# Designing a minibinder for the meromycolate extension acyl carrier protein

The target is the meromycolate extension acyl carrier protein of Actinomycetes, which carries growing fatty acyl chains during mycolic acid synthesis.

Target sequence: MAATQEEIIAGLAEIIEEVTGIEPSEVTPEKSFVDDLDIDSLSMVEIAVQTEDKYGVKIPDEDLAGLRTVGDVVAYIQKLEEENPEAAAALREKFAADQ

The binding site is mostly helical, mixing hydrophobic residues such as Leu42, Val45, Val49 and Leu64 with the acidic Glu18, Asp40, Glu46, Glu52, Asp53 and Asp61. A 91-residue minibinder faces it mainly through helices 1 and 2.

Starting binder: QNRREVFRRLRKALRRNPKFLSPYYLSELKAGFRIVRRVMRDNDTYREAMRALRREKRKYRGNKIVVDFLSIAYDVVDVMAEEEEEEEENQ

Predicted structure:
């Protein structure tokens, strides 16, 4: 079973709050990290590191530049789940545990 | 002890040098943040974390960006250690 969009957003919002102080309720799919949430480049790197480490995902540096919105990250993680079903079960467990 | 404040000050200090804002060094930036997070997690006091950061700098000798990153982190933690010790003396 794959992690739901809601579960992924909740986990990301927790990391974003830890790094930036932004309230989880502001973290919705259409929000741009830079334009809407005003997250600077160094904070974005820190968020990426924490996401990779907490959930066991790898975000290649070239892909990071293309992840502009919360929804982009959700889609990216869901794509990782589709490409590796065994990893999808592990991701689901990690995101569910954060709730 | 206050990891959020350590990272807030670290980001502020890094911004003062434009090389840390370059996408060319993204992998070194990730390494630096990852190392400092591990060091702060694994060490109970600021002074212990400073010793661990010094060891990490030796391990990454040859990578100037990571070493410079860790030197900045060391200085941030040093200032916070001094502030904590001064607060203890005044109480």
């Amino acid at each position: 079973m794959a992690a739901t969009q809601e579960e992924i957003i909740a986990g990301l919002a927790e990391i974003i709050e830890e790094v930036t102080g932004i309230e989880p309720s502001e973290v919705t799919p259409e929000k741009s990290f830079v334009d809407d949430l005003d997250i600077d480049s160094l904070s974005m790197v820190e968020i990426a590191v924490q996401t990779e480490d907490k959930y066991g995902v790898k975000i290649p540096d070239e892909d990071l530049a293309g992840l502009r919105t919360v929804g982009d990250v959700v889609a990216y993680i869901q794509k990782l789940e589709e490409e590796n079903p065994e990893a999808a079960a592990a991701l689901r467990e990690k995101f569910a545990a954060d709730q | 002890q206050n990891r959020r404040e350590v990272f807030r000050r670290l980001r502020k200090a890094l911004r003062r040098n434009p090389k840390f804002l370059s996408p060319y060094y993204l992998s070194e930036l990730k390494a630096g943040f990852r190392i400092v997070r591990r060091v702060m997690r694994d060490n109970d006091t600021y002074r212990e974390a400073m010793r661990a950061l010094r060891r990490e700098k030796r391990k990454y000798r040859g990578n100037k960006i990571v070493v410079d990153f860790l030197s900045i982190a060391y200085d941030v933690v040093d200032v916070m250690a001094e502030e904590e010790e001064e607060e203890e003396e005044n109480q």

All structures and outcomes here come from computation, not experiment. Each trial mutates the current lead, initially the starting binder, and is compared with it.

## Trial 1: R15H

Is R15H predicted to weaken or strengthen binding? Neither; it holds steady, and the current lead stays. In binder helix 1, Arg15 forms a salt bridge with the target's Asp40 and rests against Leu42. Histidine hydrogen-bonds to Asp40 and touches both residues, suggesting that a full positive charge is unnecessary here.

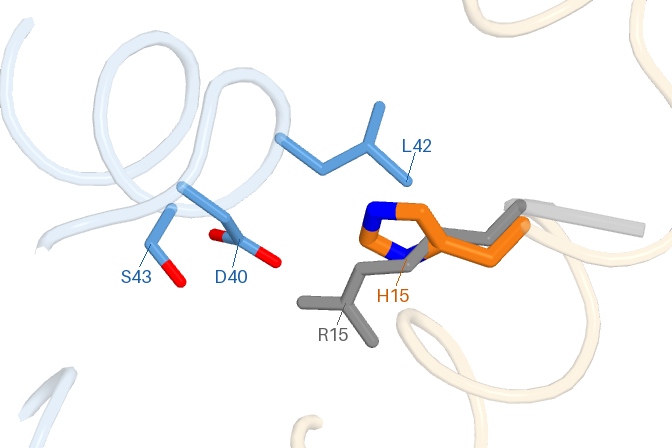
R15H beside the target's Asp40, Leu42 and Ser43, with the old side chain gray, the new one orange and target residues blue. Only one of the repeated predictions is pictured each time, with dashes for its possible hydrogen bonds; the description keeps to bonds found in a majority of the models.

## Trial 2: Q1L, F7L, I35V

Are Q1L, F7L and I35V expected to improve binding? No, they make it worse and are dropped. Binder positions 1 and 35 have no lasting target contact before or after. In helix 1, Phe7 lies against the target's Glu46, which leucine only grazes. The binder's Arg11 also loses its Ser43 hydrogen bond. Losing the ring may matter, but this trial cannot isolate it.

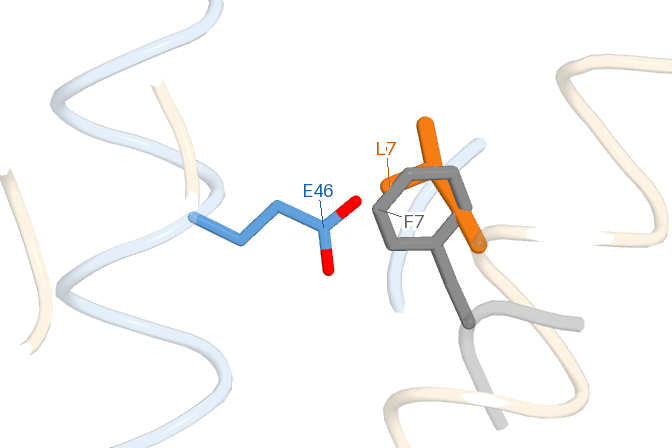
F7L beside the target's Glu46.

## Trial 3: A52G

With A52G, would you predict a stronger or weaker binder? Neither; it is comparable, so the current lead stands. Binder position 52 lies in helix 3 and makes no persistent target contact as alanine or glycine, which probably explains the indifference.

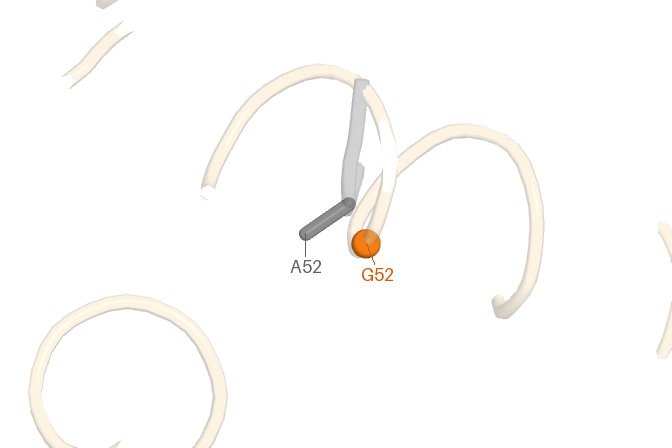
A52G, with no target residue near enough to draw.

## Trial 4: F7H, L14D, L26A

Do F7H, L14D and L26A weaken or strengthen predicted binding? They weaken it greatly and are discarded. Originally, the binder's Phe7 meets the target's Glu46, Leu14 brushes Leu42, and Leu26 in helix 2 covers Val45, Asp61 and Leu64. The mutant cannot be placed reliably, so its contacts are unknown. Removing hydrophobic bulk while adding an acid near an acidic target is a plausible cause.

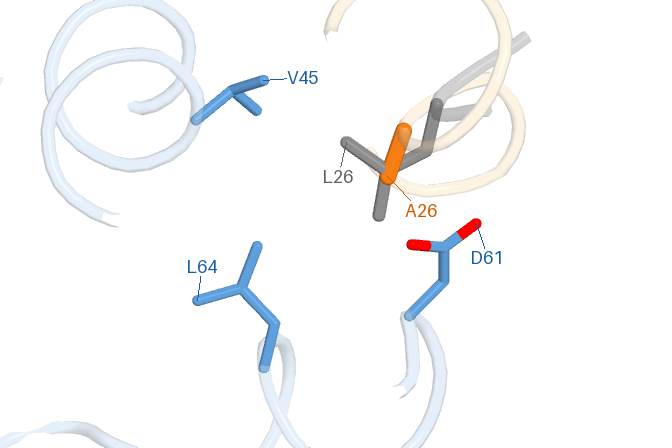
L26A with the target's Val45, Asp61 and Leu64.

## Trial 5: R15Q, F33L, R37K

Do R15Q, F33L and R37K improve modelled binding? No, they make it much worse, and none is kept. Gln15 retains the target's Leu42 but loses the Asp40 salt bridge. In helix 2, Phe33 spans the target's Leu42, Val45 and Glu46, whereas leucine misses Leu42. Lys37 trades arginine's Gln50 contact for a salt bridge with the target's Asp53, apparently too little compensation.

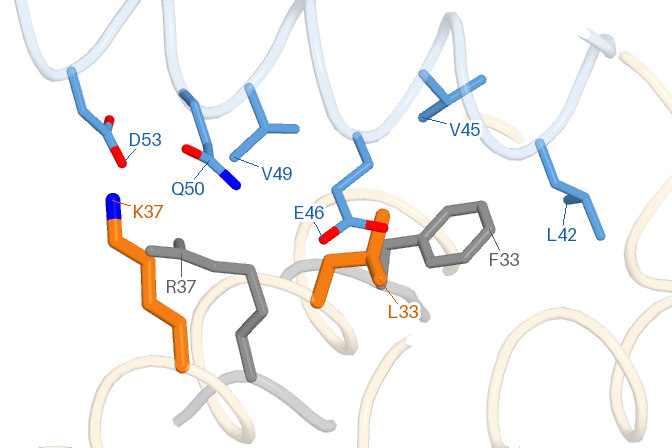
F33L and R37K facing the target's Leu42, Val45, Glu46, Gln50 and Asp53.

## Trial 6: I35T

Would you expect I35T to give a stronger or weaker binder? Neither; the prediction is much as before, and the current lead remains. Neither side chain at this helix 2 position holds a target contact. The binder's Arg11 slips from the target's Leu42 and Ser43, suggesting that those contacts are dispensable.

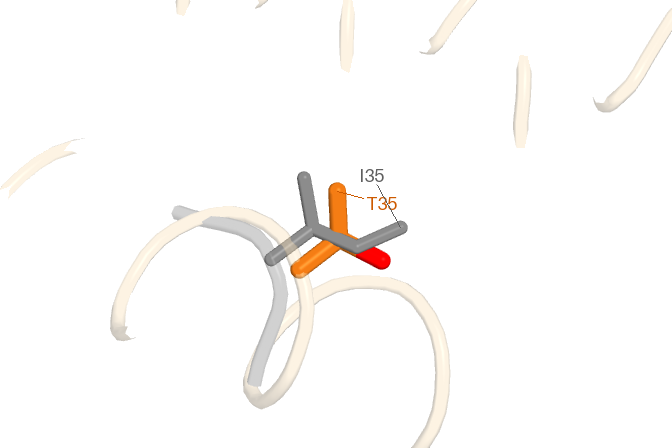
I35T, with no target residue within drawing range.

## Trial 7: R11M, F33R, R34N

Are R11M, F33R and R34N predicted to weaken or strengthen binding? They weaken it and are set aside. In helix 1, Arg11 forms a salt bridge with the target's Glu46 and hydrogen-bonds to Ser43 and the Val19 backbone; methionine merely skims Leu42. Arg33 takes up a Glu46 salt bridge but loses phenylalanine's Leu42 contact. Asn34 replaces salt bridges to the target's Glu52 and Asp53 with a hydrogen bond to Asp61. The net loss of charge pairing may be responsible.

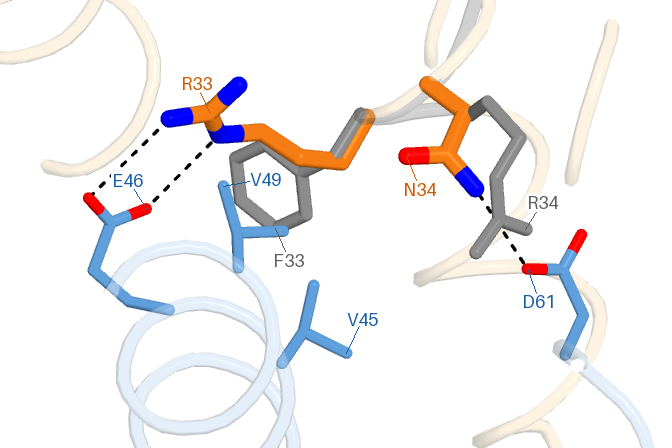
F33R and R34N near the target's Val45, Glu46, Val49 and Asp61, with the old binder overlaid on the new pose.

## Trial 8: R11V

Does R11V improve predicted binding? No, it makes it far worse, so arginine stays. Valine touches only the target's Leu42, giving up the Glu46 salt bridge and the hydrogen bonds to Val19 and Ser43. The binder's Phe33 also leaves Leu42. This lone mutation suggests that position 11 needs reach, positive charge or both.

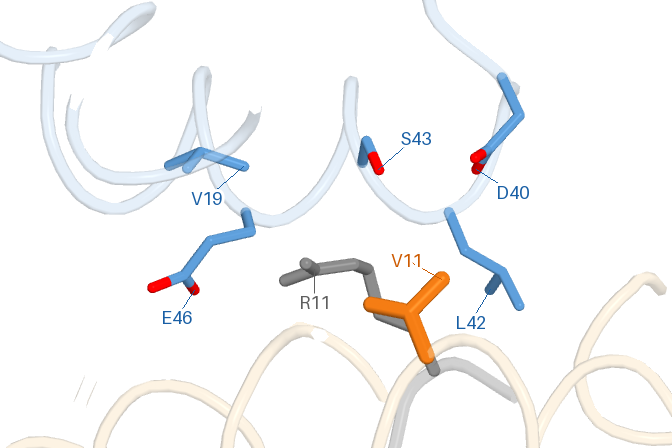
R11V among the target's Val19, Leu42, Ser43 and Glu46.

## Trial 9: R15A, K30D, R37H

Given R15A, K30D and R37H, would you predict a stronger or weaker binder? Much weaker; the set is rejected. Ala15 loses the salt bridge to the target's Asp40. In helix 2, Lys30 pairs with the target's Glu52 and Asp61; aspartate pairs with Lys58 instead but sits near the like-charged Glu52. His37 keeps the target's Gln50 and adds a Glu46 hydrogen bond. Lost attraction and new repulsion probably outweigh the gains.

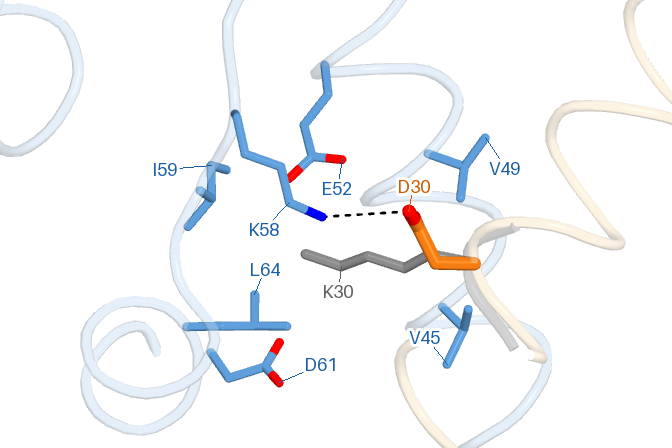
K30D near the target's Glu52, Lys58 and Asp61.

## Trial 10: F7I

Does F7I weaken or strengthen computed binding? It weakens it, so phenylalanine remains. Isoleucine scarcely reaches the target's Glu46, where the ring rested, and the binder's Arg34 loses some contact with Asp53. As with leucine earlier, a smaller aliphatic side chain seems a poor substitute.

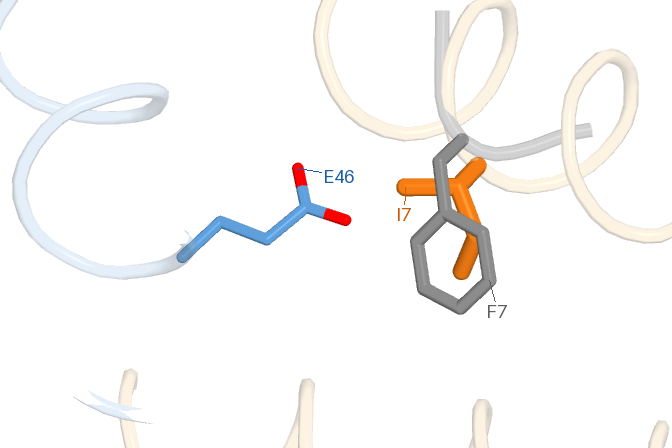
F7I next to the target's Glu46.

## Trial 11: K30M

Is K30M expected to improve binding? Yes, and it becomes the current lead. Lys30 touches the target's Val49, forms salt bridges with Glu52 and Asp61, and hydrogen-bonds to the Ile59 backbone. Methionine gives up those polar bonds and settles among Val45, Ala48, Val49, Asp61 and Leu64. A flexible nonpolar chain probably suits this largely hydrophobic patch better than a charge that must shed water. Elsewhere, the binder's Leu21 gains a backbone hydrogen bond to the target's Ser41, while Phe7 leaves Glu46.

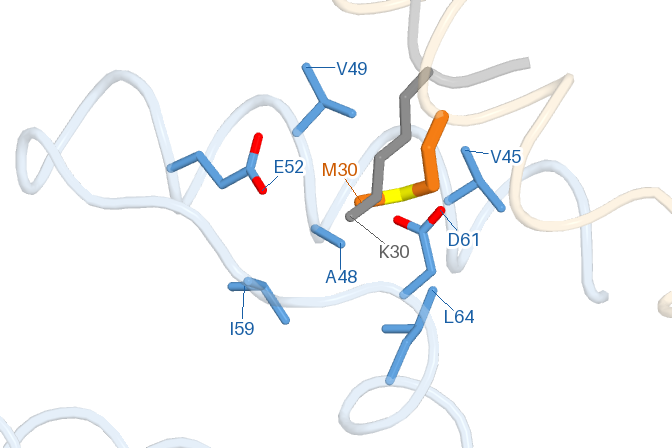
K30M amid the target's Val45, Ala48, Val49, Glu52, Asp61 and Leu64.

## Trial 12: L29V

Would L29V give a stronger or weaker binder in the model? Weaker, so leucine is retained. From helix 2, Leu29 reaches the target's Leu42 and Val45; valine reaches only Val45. The binder's Met30 also loses Ala48. The shorter, beta-branched side chain apparently leaves this hydrophobic surface less well covered.

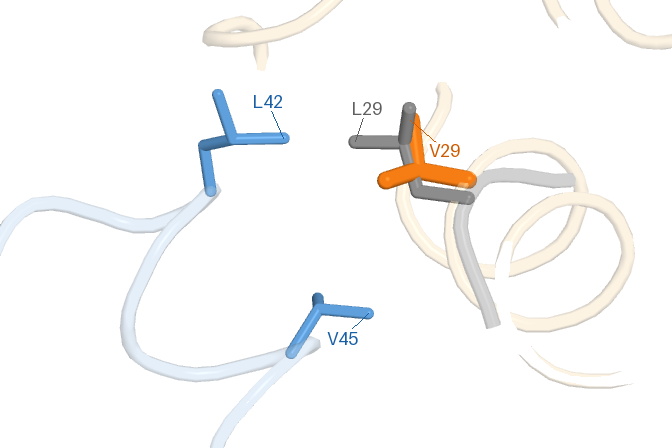
L29V facing the target's Leu42 and Val45.

## Trial 13: L21Y, L29F, M30I

Do L21Y, L29F and M30I weaken or strengthen predicted binding? They weaken it sharply and are not adopted. Tyrosine loses both the Ser41 hydrogen bond and the Leu42 contact that the binder's loop residue Leu21 makes with the target. Phe29 preserves leucine's contacts, while Ile30 misses the target's Ala48 and Val49. All remain largely hydrophobic, so shape may be the problem, though no single mutation can be blamed.

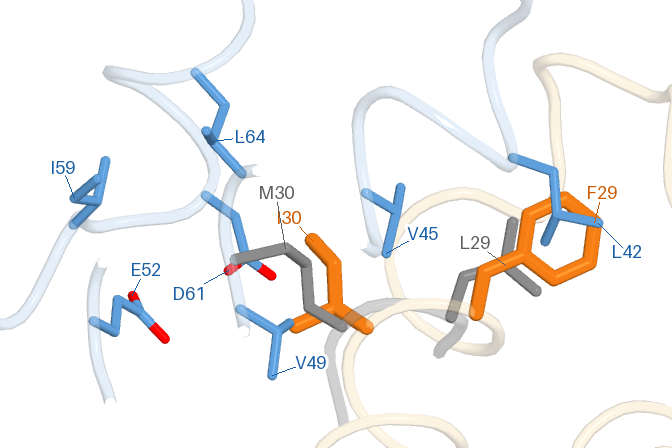
M30I and L29F with the target's Leu42, Val45, Val49 and Leu64.

## Trial 14: R15H, L26T, S27A

Do R15H, L26T and S27A improve modelled binding? Yes, and all three join K30M in the current lead. His15 again swaps the salt bridge to the target's Asp40 for a hydrogen bond and keeps Leu42. In helix 2, Leu26 by now contacts only the target's Leu64, and threonine lightly brushes Val45, Asp61 and Leu64. Ala27 nestles against Asp61, to which serine hydrogen-bonded. These contacts do not readily explain the gain. R15H alone was neutral earlier, hinting at the helix 2 pair, but neither member is isolated.

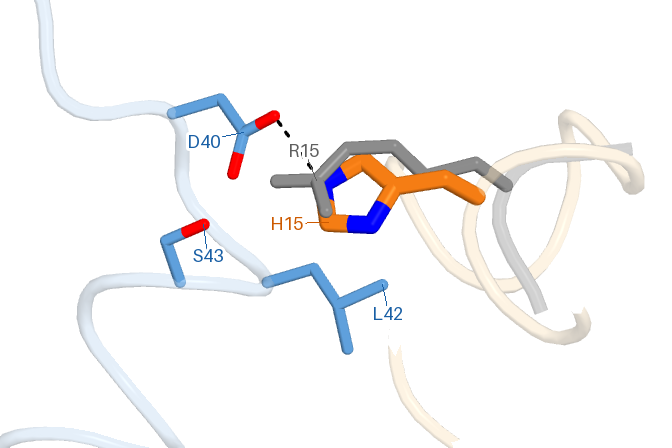
R15H alongside the target's Asp40, Leu42 and Ser43.

## Trial 15: R11M

With R11M, would you expect a stronger or weaker binder? Far weaker in the prediction, so the current lead is unchanged. Arg11 here touches the target's Val19 and pairs with Glu46. Methionine is long enough to lie along Leu42, Ser43 and Glu46 but cannot form a salt bridge. Together with the valine result, this points to charge as the requirement.

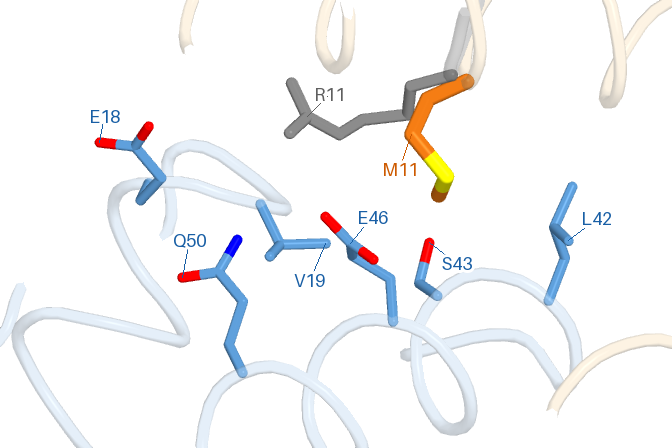
R11M near the target's Val19, Leu42, Ser43 and Glu46.

## Trial 16: R4D, R11V, L29I

Are R4D, R11V and L29I predicted to weaken or strengthen binding? They weaken it severely and are left behind. In helix 1, Asp4 turns a salt bridge with the target's Glu18 into a meeting of like charges. Val11 touches the target's Glu46 without pairing with it, and Ile29, like valine, misses Leu42. R11V was very costly alone, so the others' shares are uncertain.

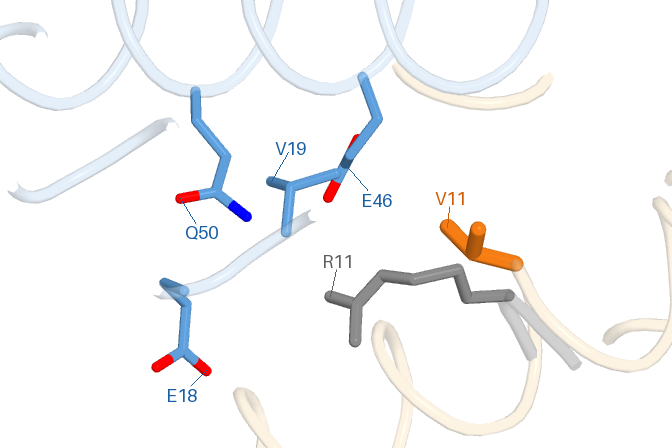
R11V with the target's Glu18, Val19, Glu46 and Gln50.

## Trial 17: L21R, A27I, M30F

Do L21R, A27I and M30F improve computed binding? No, they make it worse and are not kept. Arg21 retains the backbone hydrogen bond to the target's Ser41 but loses Leu42. Ile27 still meets the target's Asp61, and Phe30 keeps methionine's partners while adding Leu64. Uncovering Leu42 or crowding helix 2 could explain the decline.

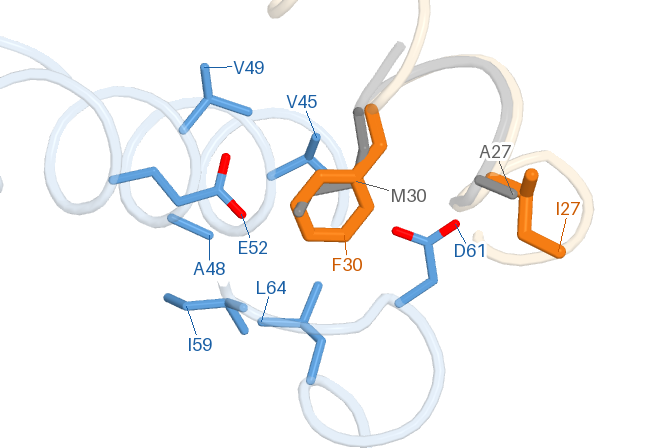
M30F and A27I against the target's Val45, Ala48, Val49, Asp61 and Leu64.

## What this target wants from a binder

The best design comes from trial 14 and carries R15H, L26T, S27A and K30M. It is predicted to bind far better than the starting binder, with a confidently modelled interface.

Final binder: QNRREVFRRLRKALHRNPKFLSPYYTAELMAGFRIVRRVMRDNDTYREAMRALRREKRKYRGNKIVVDFLSIAYDVVDVMAEEEEEEEENQ

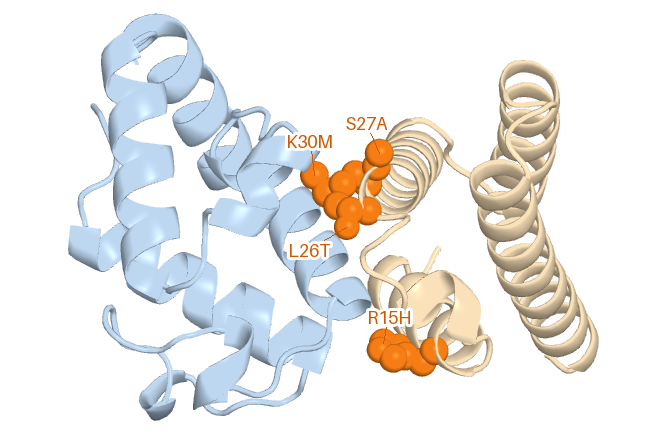
The final complex, with the target pale blue, the binder pale orange and the mutated side chains as orange spheres.

The predictions favor a well-fitted hydrophobic center. The binder's Leu21, Leu29 and Phe33 cover the target's Leu42, and Met30 lies over Val45, Ala48 and Val49. Methionine in place of lysine at position 30 and leucine over valine at 29 are supported by single mutations, as is phenylalanine over isoleucine at 7, although that ring holds no steady contact in the final model.

Around this center, they favor partners for the target's acids, most clearly binder Arg11 for Glu46. The binder's Arg4 pairs with Glu18, Arg34 with Glu52, and Arg37 and Arg41 with Asp53, though none is tested alone. Arginine or histidine serves at position 15, opposite Asp40. Small residues at binder positions 26 and 27 are favored as part of a combination, while 35 and 52 tolerate the single changes tried.

The predictions argue against removing the charge at position 11 or shortening the side chains that cover the target's Leu42 and, less directly, against placing acids opposite its Glu18 or Glu52.